Side-chain preferences of a minibinder against the quinol monooxygenase YgiN

The starting design is a 94-residue minibinder that lays its third and fourth helices across a largely helical face of its target, the quinol monooxygenase YgiN from Microbacteriaceae. All structures and binding outcomes described here are computational predictions, and none has been measured.

Target sequence: MTLRHVVTWTFAEPDPAARMRQLLEFKALLDALPPVIPEILALEVGINELYPDANWHITLVSEFADQAALERYQVHPAHKAVIEHNRGRTSGRAAVDFTVA

Starting design: GIEKLEKNPGESDKKYLKRILRIIEKVAPGMPKEDQRNFKKVKKKVKKASPKKLRDLSRAVKSIARDAMRYGGDNVADVARIILAILALMLLHN

Structure prediction before any mutation:
Amino acid sequence: MTLRHVVTWTFAEPDPAARMRQLLEFKALLDALPPVIPEILALEVGINELYPDANWHITLVSEFADQAALERYQVHPAHKAVIEHNRGRTSGRAAVDFTVA
Amino acid sequence: GIEKLEKNPGESDKKYLKRILRIIEKVAPGMPKEDQRNFKKVKKKVKKASPKKLRDLSRAVKSIARDAMRYGGDNVADVARIILAILALMLLHN
């Protein structure tokens, strides 16, 4: 059994081109985490490509062995650096954590 | 354009990263001073990096180049700043 960690964000930047640059940067930073954080069993980041007036902007789908592994990930220096780099840019965050067989 | 950030056929990971660092170096004077200091540290770490680390870094840079082309990034300086941020993350924050 593993823990699936899903997070989806909106970004505050109203200009679509400037927002896309921010999304690209955030995706790149998140994609760089698995090589340096061994707790990450799987990680996929998706930038929204459909229904731009309705859908949120970017999502992370990730997997950890358990809650303790997720917590070690959250306090890892590389994760904190990504969060700090992204600070002030997001306007919404929604998260779901659930067990998978 | 940003296509020059793609890895060439047959190019080793080390050769690719050295070429990328030269591109970053050309745009580094326009970056904030903190990023310029990070660039100096990143250059040193890449020089000493193991083959496995070089492979991980090379894959990350290739992915950024691909995503920038897919989502309409045309500004080499902006993409180079993202690449530097990634290299700093992978080399200075673990």

On helix 3, binder D67 and R70 form salt bridges with target K27 and E49, respectively. On helix 4, binder I82, I86, L89 and M90 follow the target surface from E25 to V36. Each variant is compared with the baseline, the best design up to that point, and its mutation is carried forward only if predicted binding improves.

The likely effect of Y71M, in helix 3, is much weaker binding. Methionine keeps the tyrosine's nonpolar contacts with target M20, L24 and I47, but neither touches nor hydrogen-bonds to E49. This suggests that the site rewards a ring tipped with a polar group.

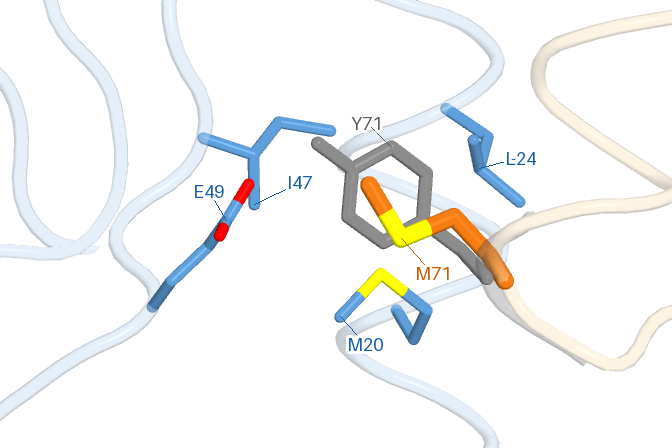
Y71M with target M20, L24, I47 and E49, showing the old side chain in gray, the new one in orange and target residues in blue. Throughout, dashed lines are the polar contacts of just the one model drawn; only those that persist from model to model count as bonds in the text.

Where I86L is made in helix 4, predicted affinity falls. Isoleucine rests against target A28, L29 and A32, whereas leucine retains only A32. The side chains are equal in size, so the cost probably comes from shape, as leucine branches farther from the backbone.

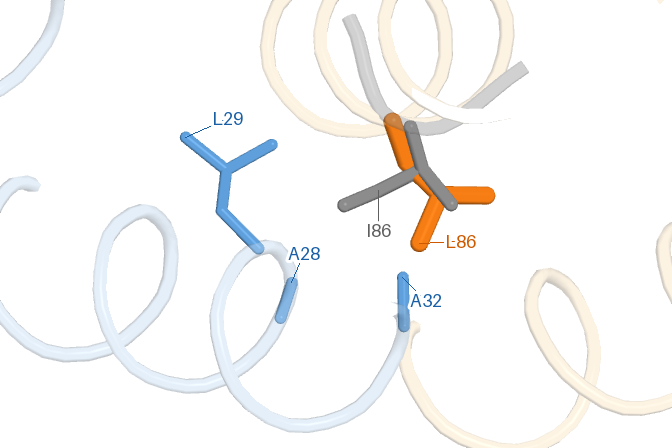
I86L beside target A28, L29 and A32.

The L89I variant, a turn farther along helix 4, is expected to associate about as readily as the baseline. Leucine spans target L29, A78 and V82, while isoleucine meets only L29, and binder Y71 also loses target L24. These losses appear tolerable, but without a gain the leucine stays.

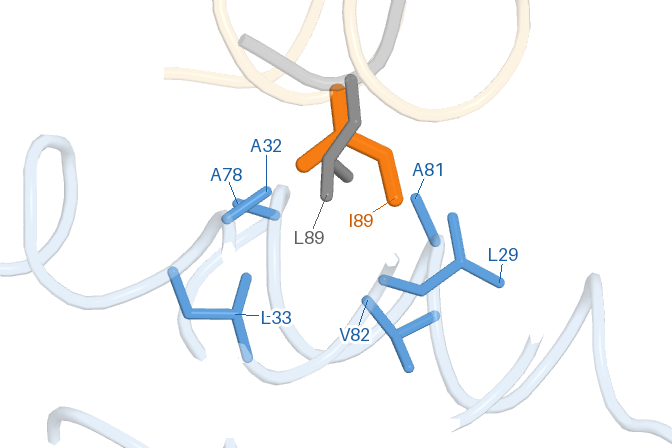
L89I among target L29, A32, L33, A78, A81 and V82.

The predicted effect of S63Y, in helix 3, is that binding becomes far weaker. Serine grazes target D31, but tyrosine finds no stable partner. Binder I86 also loses target A32, and binder L89 loses target L29 and V82, as though accommodating the rigid ring disturbs the seating of helix 4.

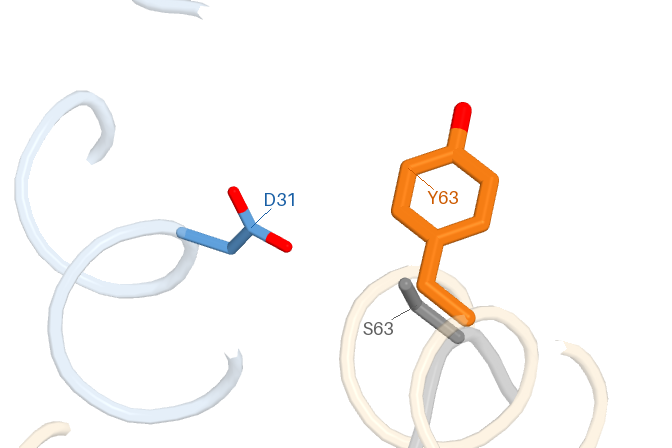
S63Y near target D31.

With L89M, computed affinity drops. Methionine keeps target L29 but exchanges A78 and V82 for A32, while binder I86 and H93 lose target A32 and A81, respectively. Since isoleucine gives up A78 and V82 without penalty, the likelier cause is that the longer chain unsettles its neighbors.

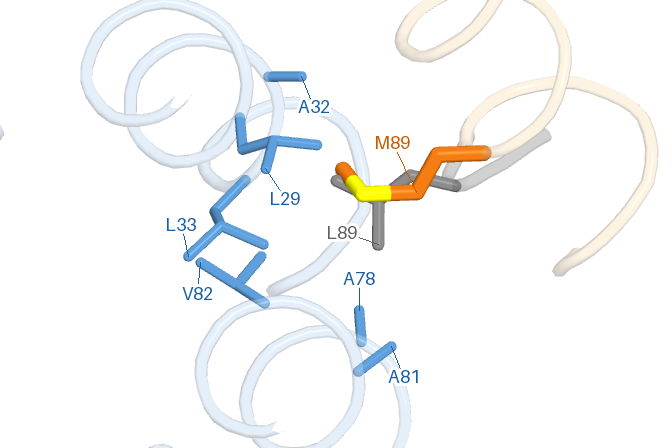
L89M with target L29, A32, L33, A78, A81 and V82.

The L89V variant is predicted to bind about as well as the baseline and is not retained. Of the leucine's partners, valine keeps only target V82. The position seems to accept branched aliphatic residues generally, without depending on any particular contact.

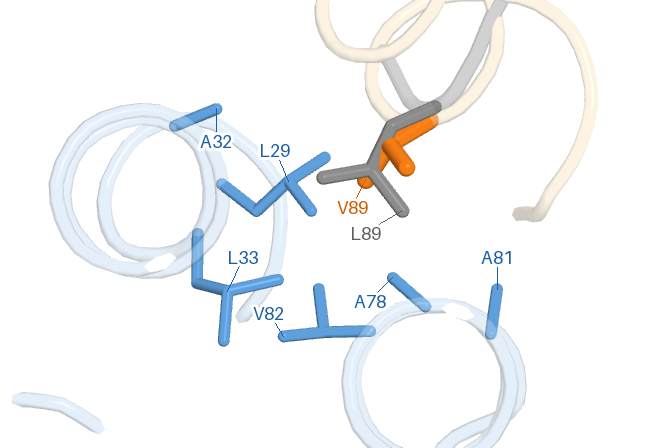
L89V and the surrounding target L29, A32, L33, A78, A81 and V82.

The expected effect of S63R is stronger binding, and this variant becomes the baseline. Arginine lies against target D31, which serine only brushes, although binder I86 and N94 lose target A32 and V36, respectively. Unlike tyrosine, arginine offers a flexible chain and a positive charge, which plausibly suit the aspartate and may ease its repulsion of nearby binder D67.

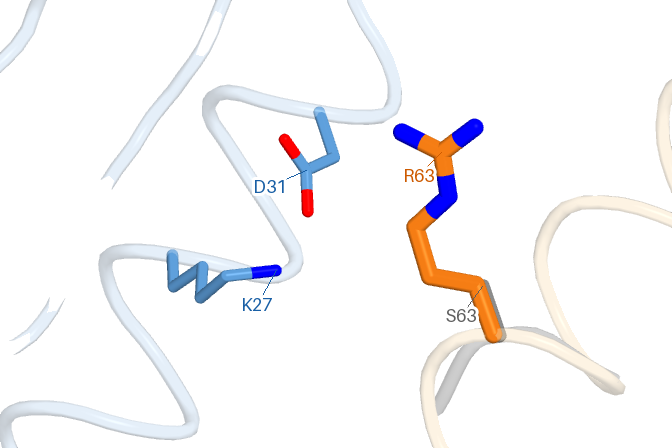
S63R alongside target K27 and D31.

Where I86L is made on this new baseline, modelled affinity again declines. Isoleucine here touches target A28 and L29, whereas leucine touches A28 and A32. Contact with L29 is lost in both backgrounds, consistent with leucine's shape fitting poorly against this stretch of target helix.

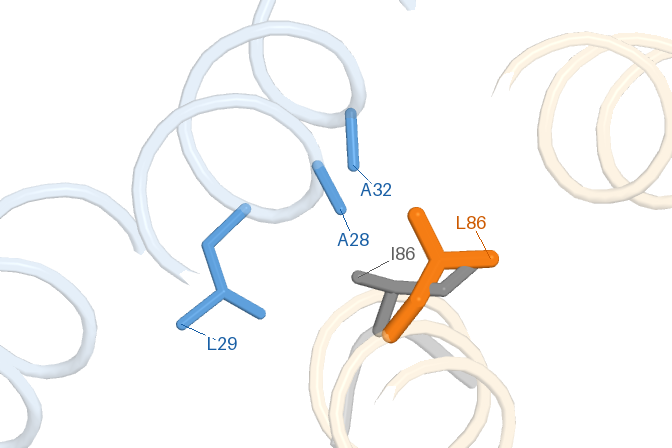
I86L in the S63R background, with target A28, L29 and A32.

The I64E variant, altered in helix 3, is predicted to associate less readily than the baseline. Isoleucine sits against target A28, but glutamate only skims L24 and A28. Binder D67 also loses its packing with target K27, as does binder I86 with target L29. A carboxylate is costly to strip of water, and this nonpolar patch probably offers little in return.

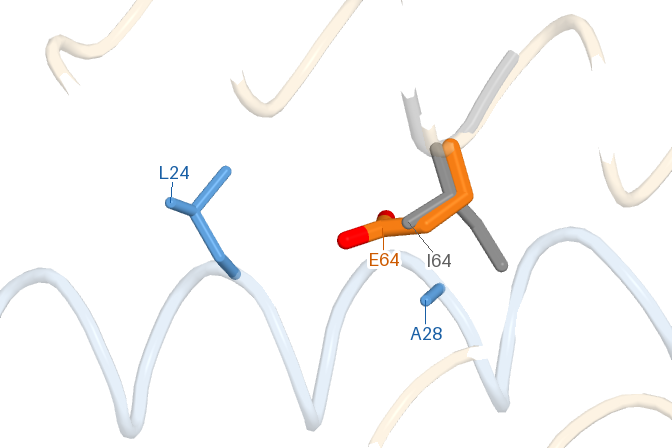
I64E facing target L24 and A28.

The likely effect of E6V is that binding is neither stronger nor weaker, so the baseline stands. Neither residue makes lasting contact with the target from this binder loop, which may explain why removing the charge matters so little. Binder I64 gains target L24, without evident benefit.

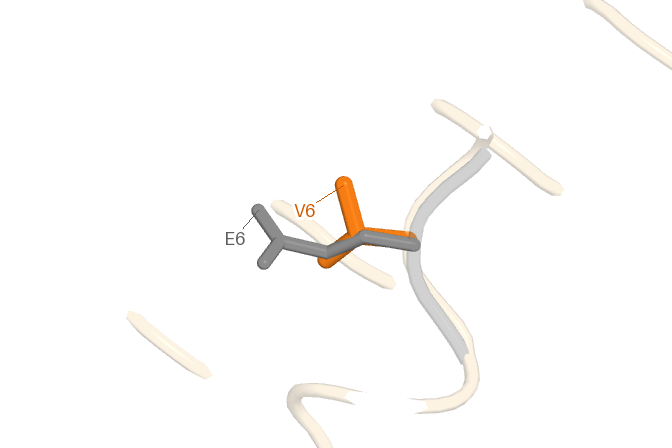
E6V, with no target residue near enough to be drawn.

Where A85G is made in helix 4, predicted affinity decreases. Alanine lightly touches target E25, L29 and H85, and glycine keeps only a glancing contact with L29. The methyl group may fill a small gap, and glycine's greater backbone freedom may also destabilize the helix.

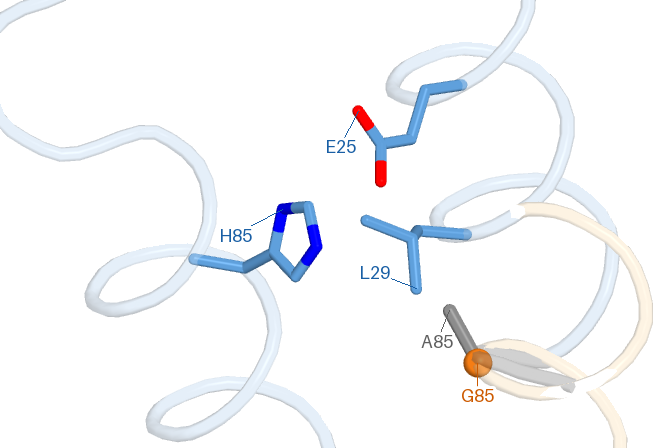
Binder A85G opposite target E25, L29 and H85.

The I86W variant is expected to associate far less readily than the baseline. Tryptophan meets target A32 in place of A28 and L29, while binder D56 parts from target P35 and binder L89 from target V82. Losses on both binder helices suggest that the bulky indole props the interface open.

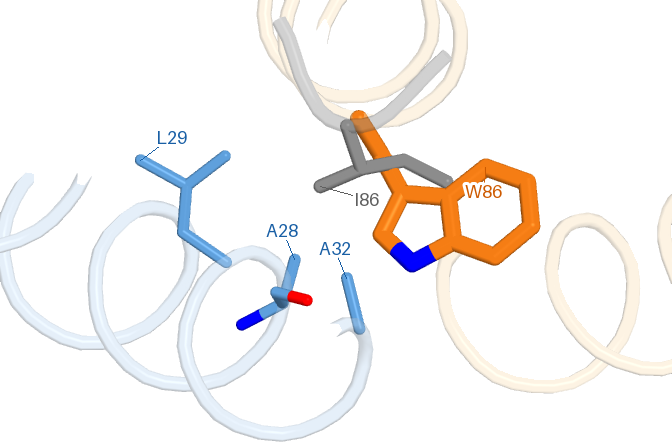
I86W with target A28, L29 and A32.

The computed effect of A85F is much weaker binding. Phenylalanine presses against target L29 and H85 more fully than alanine does, but binder L89 loses target L29 and A78, and binder D56 loses target P35. Taken with the glycine variant, this points to a space that suits a methyl group and admits a ring only at the expense of the wider fit.

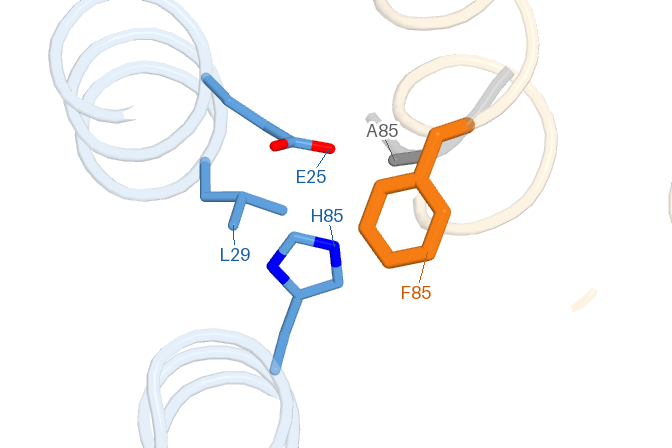
Binder A85F beside target E25, L29 and H85.

Where I82M is made in helix 4, predicted affinity is essentially preserved. Isoleucine contacts target L24 and E25 in the current baseline, and methionine keeps these while extending to R21. Either hydrophobic chain appears adequate, and the mutation is not carried forward.

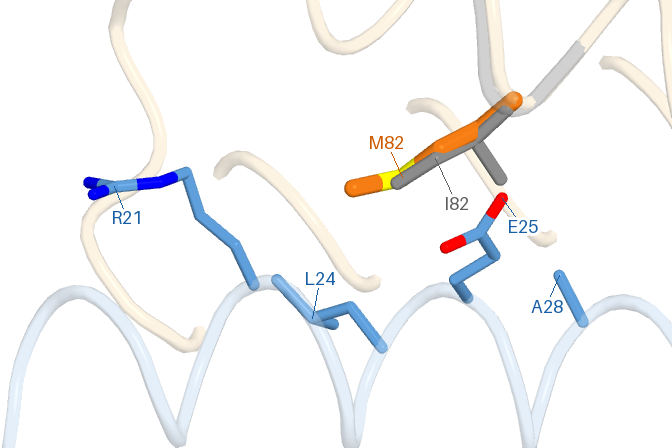
I82M near target R21, L24, E25 and A28.

The D56N variant, changed in helix 3, is predicted to bind less readily than the baseline. Both side chains lie against target P35, and binder I86 even regains target A32, so the contacts do not explain the decline. The aspartate's negative charge may matter at longer range.

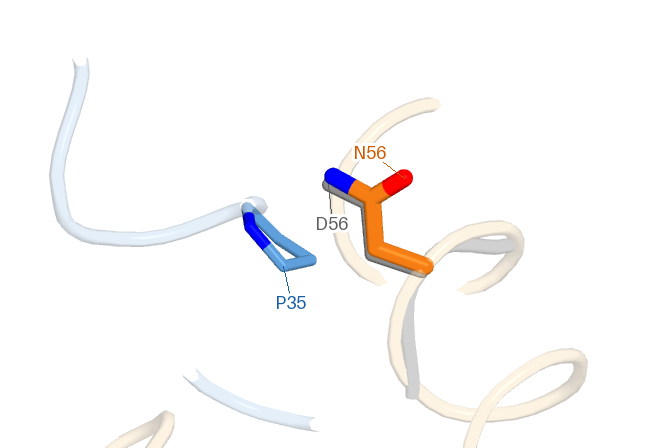
D56N next to target P35.

The expected effect of K53F, also in helix 3, is that binding stays about the same. Phenylalanine settles against target V36, which lysine scarcely reaches, and binder N94 recovers its contact with that residue. Covering more of this target loop seems to add little, and the lysine remains.

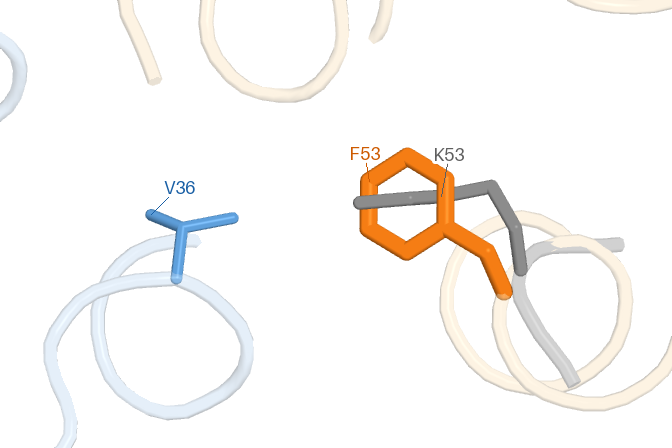
K53F with target V36.

Where G73V is made, in the loop between helices 3 and 4, predicted affinity climbs, and the mutation joins S63R in the baseline. Glycine has no consistent target contact, whereas valine nestles against target M20, R21 and L24. Binder Y71 gives up target L24, and binder I86 regains target A32. The gain probably comes from burying nonpolar surface that glycine cannot cover.

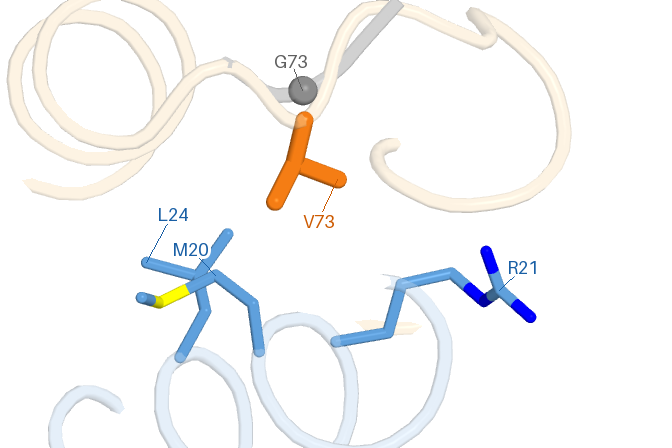
G73V beside target M20, R21 and L24.

The I86A variant is predicted to associate more readily than the baseline and replaces it. Alanine only grazes target A28, L29 and A32, against which isoleucine sits firmly, while binder H93 gains target A78. Given the leucine and tryptophan results, space here appears restricted, and a small side chain may let helix 4 settle more comfortably. Alanine is examined only alongside S63R and G73V, so its benefit could depend on them.

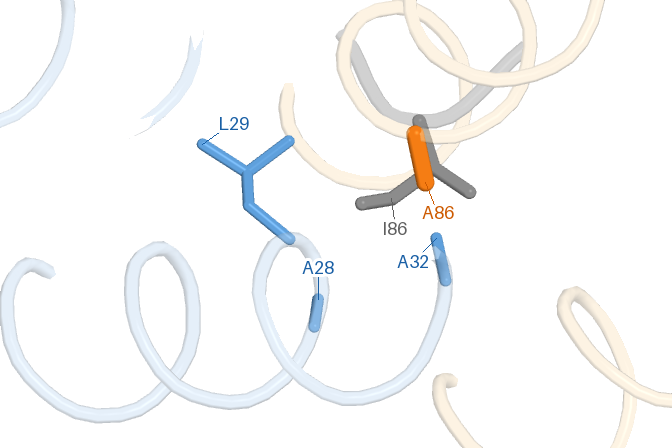
I86A opposite target A28, L29 and A32.

The best design overall combines S63R, G73V and I86A and is predicted to bind far better than the starting design. Its interface is modelled with confidence and includes salt bridges from binder R63 to target D31 and from binder D78 to target R21.

Final design: GIEKLEKNPGESDKKYLKRILRIIEKVAPGMPKEDQRNFKKVKKKVKKASPKKLRDLSRAVKRIARDAMRYGVDNVADVARIILAALALMLLHN

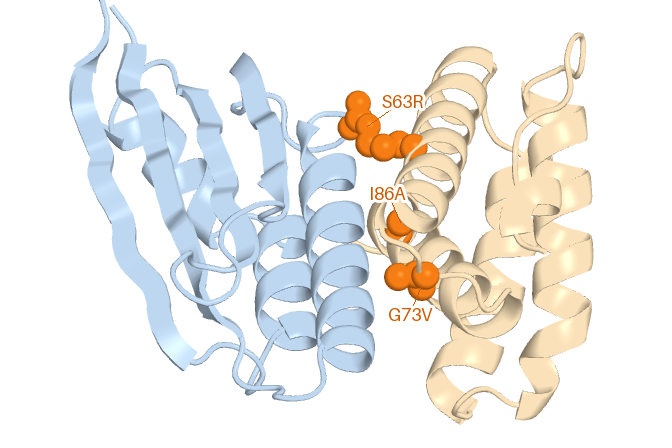
The final complex, with the target in pale blue, the binder in pale orange and the side chains changed by S63R, G73V and I86A as orange spheres.

Against this face of YgiN, the predictions favor a well-fitted nonpolar surface supported by complementary charges. Binder R63, D67, R70 and D78 pair with target D31, K27, E49 and R21, respectively, although of these binder positions only 63 is varied. The target patch around M20 favors valine at binder position 73 and tyrosine at 71, which also hydrogen-bonds to target E49. Elsewhere on the binder, position 64 prefers isoleucine to an acidic residue, 56 prefers aspartate to asparagine, 82 accepts isoleucine or methionine, and 89 accepts leucine, isoleucine or valine.

Opposite target L29, the predictions favor alanine at both binder positions 85 and 86. They disfavor glycine at 85, leucine at 86, methionine at 71 or 89, and the aromatic residues tried at 63, 85 and 86. Added bulk appears useful where it reaches a compatible partner without crowding its neighbors, while the closest approach between the helices is better served by small side chains.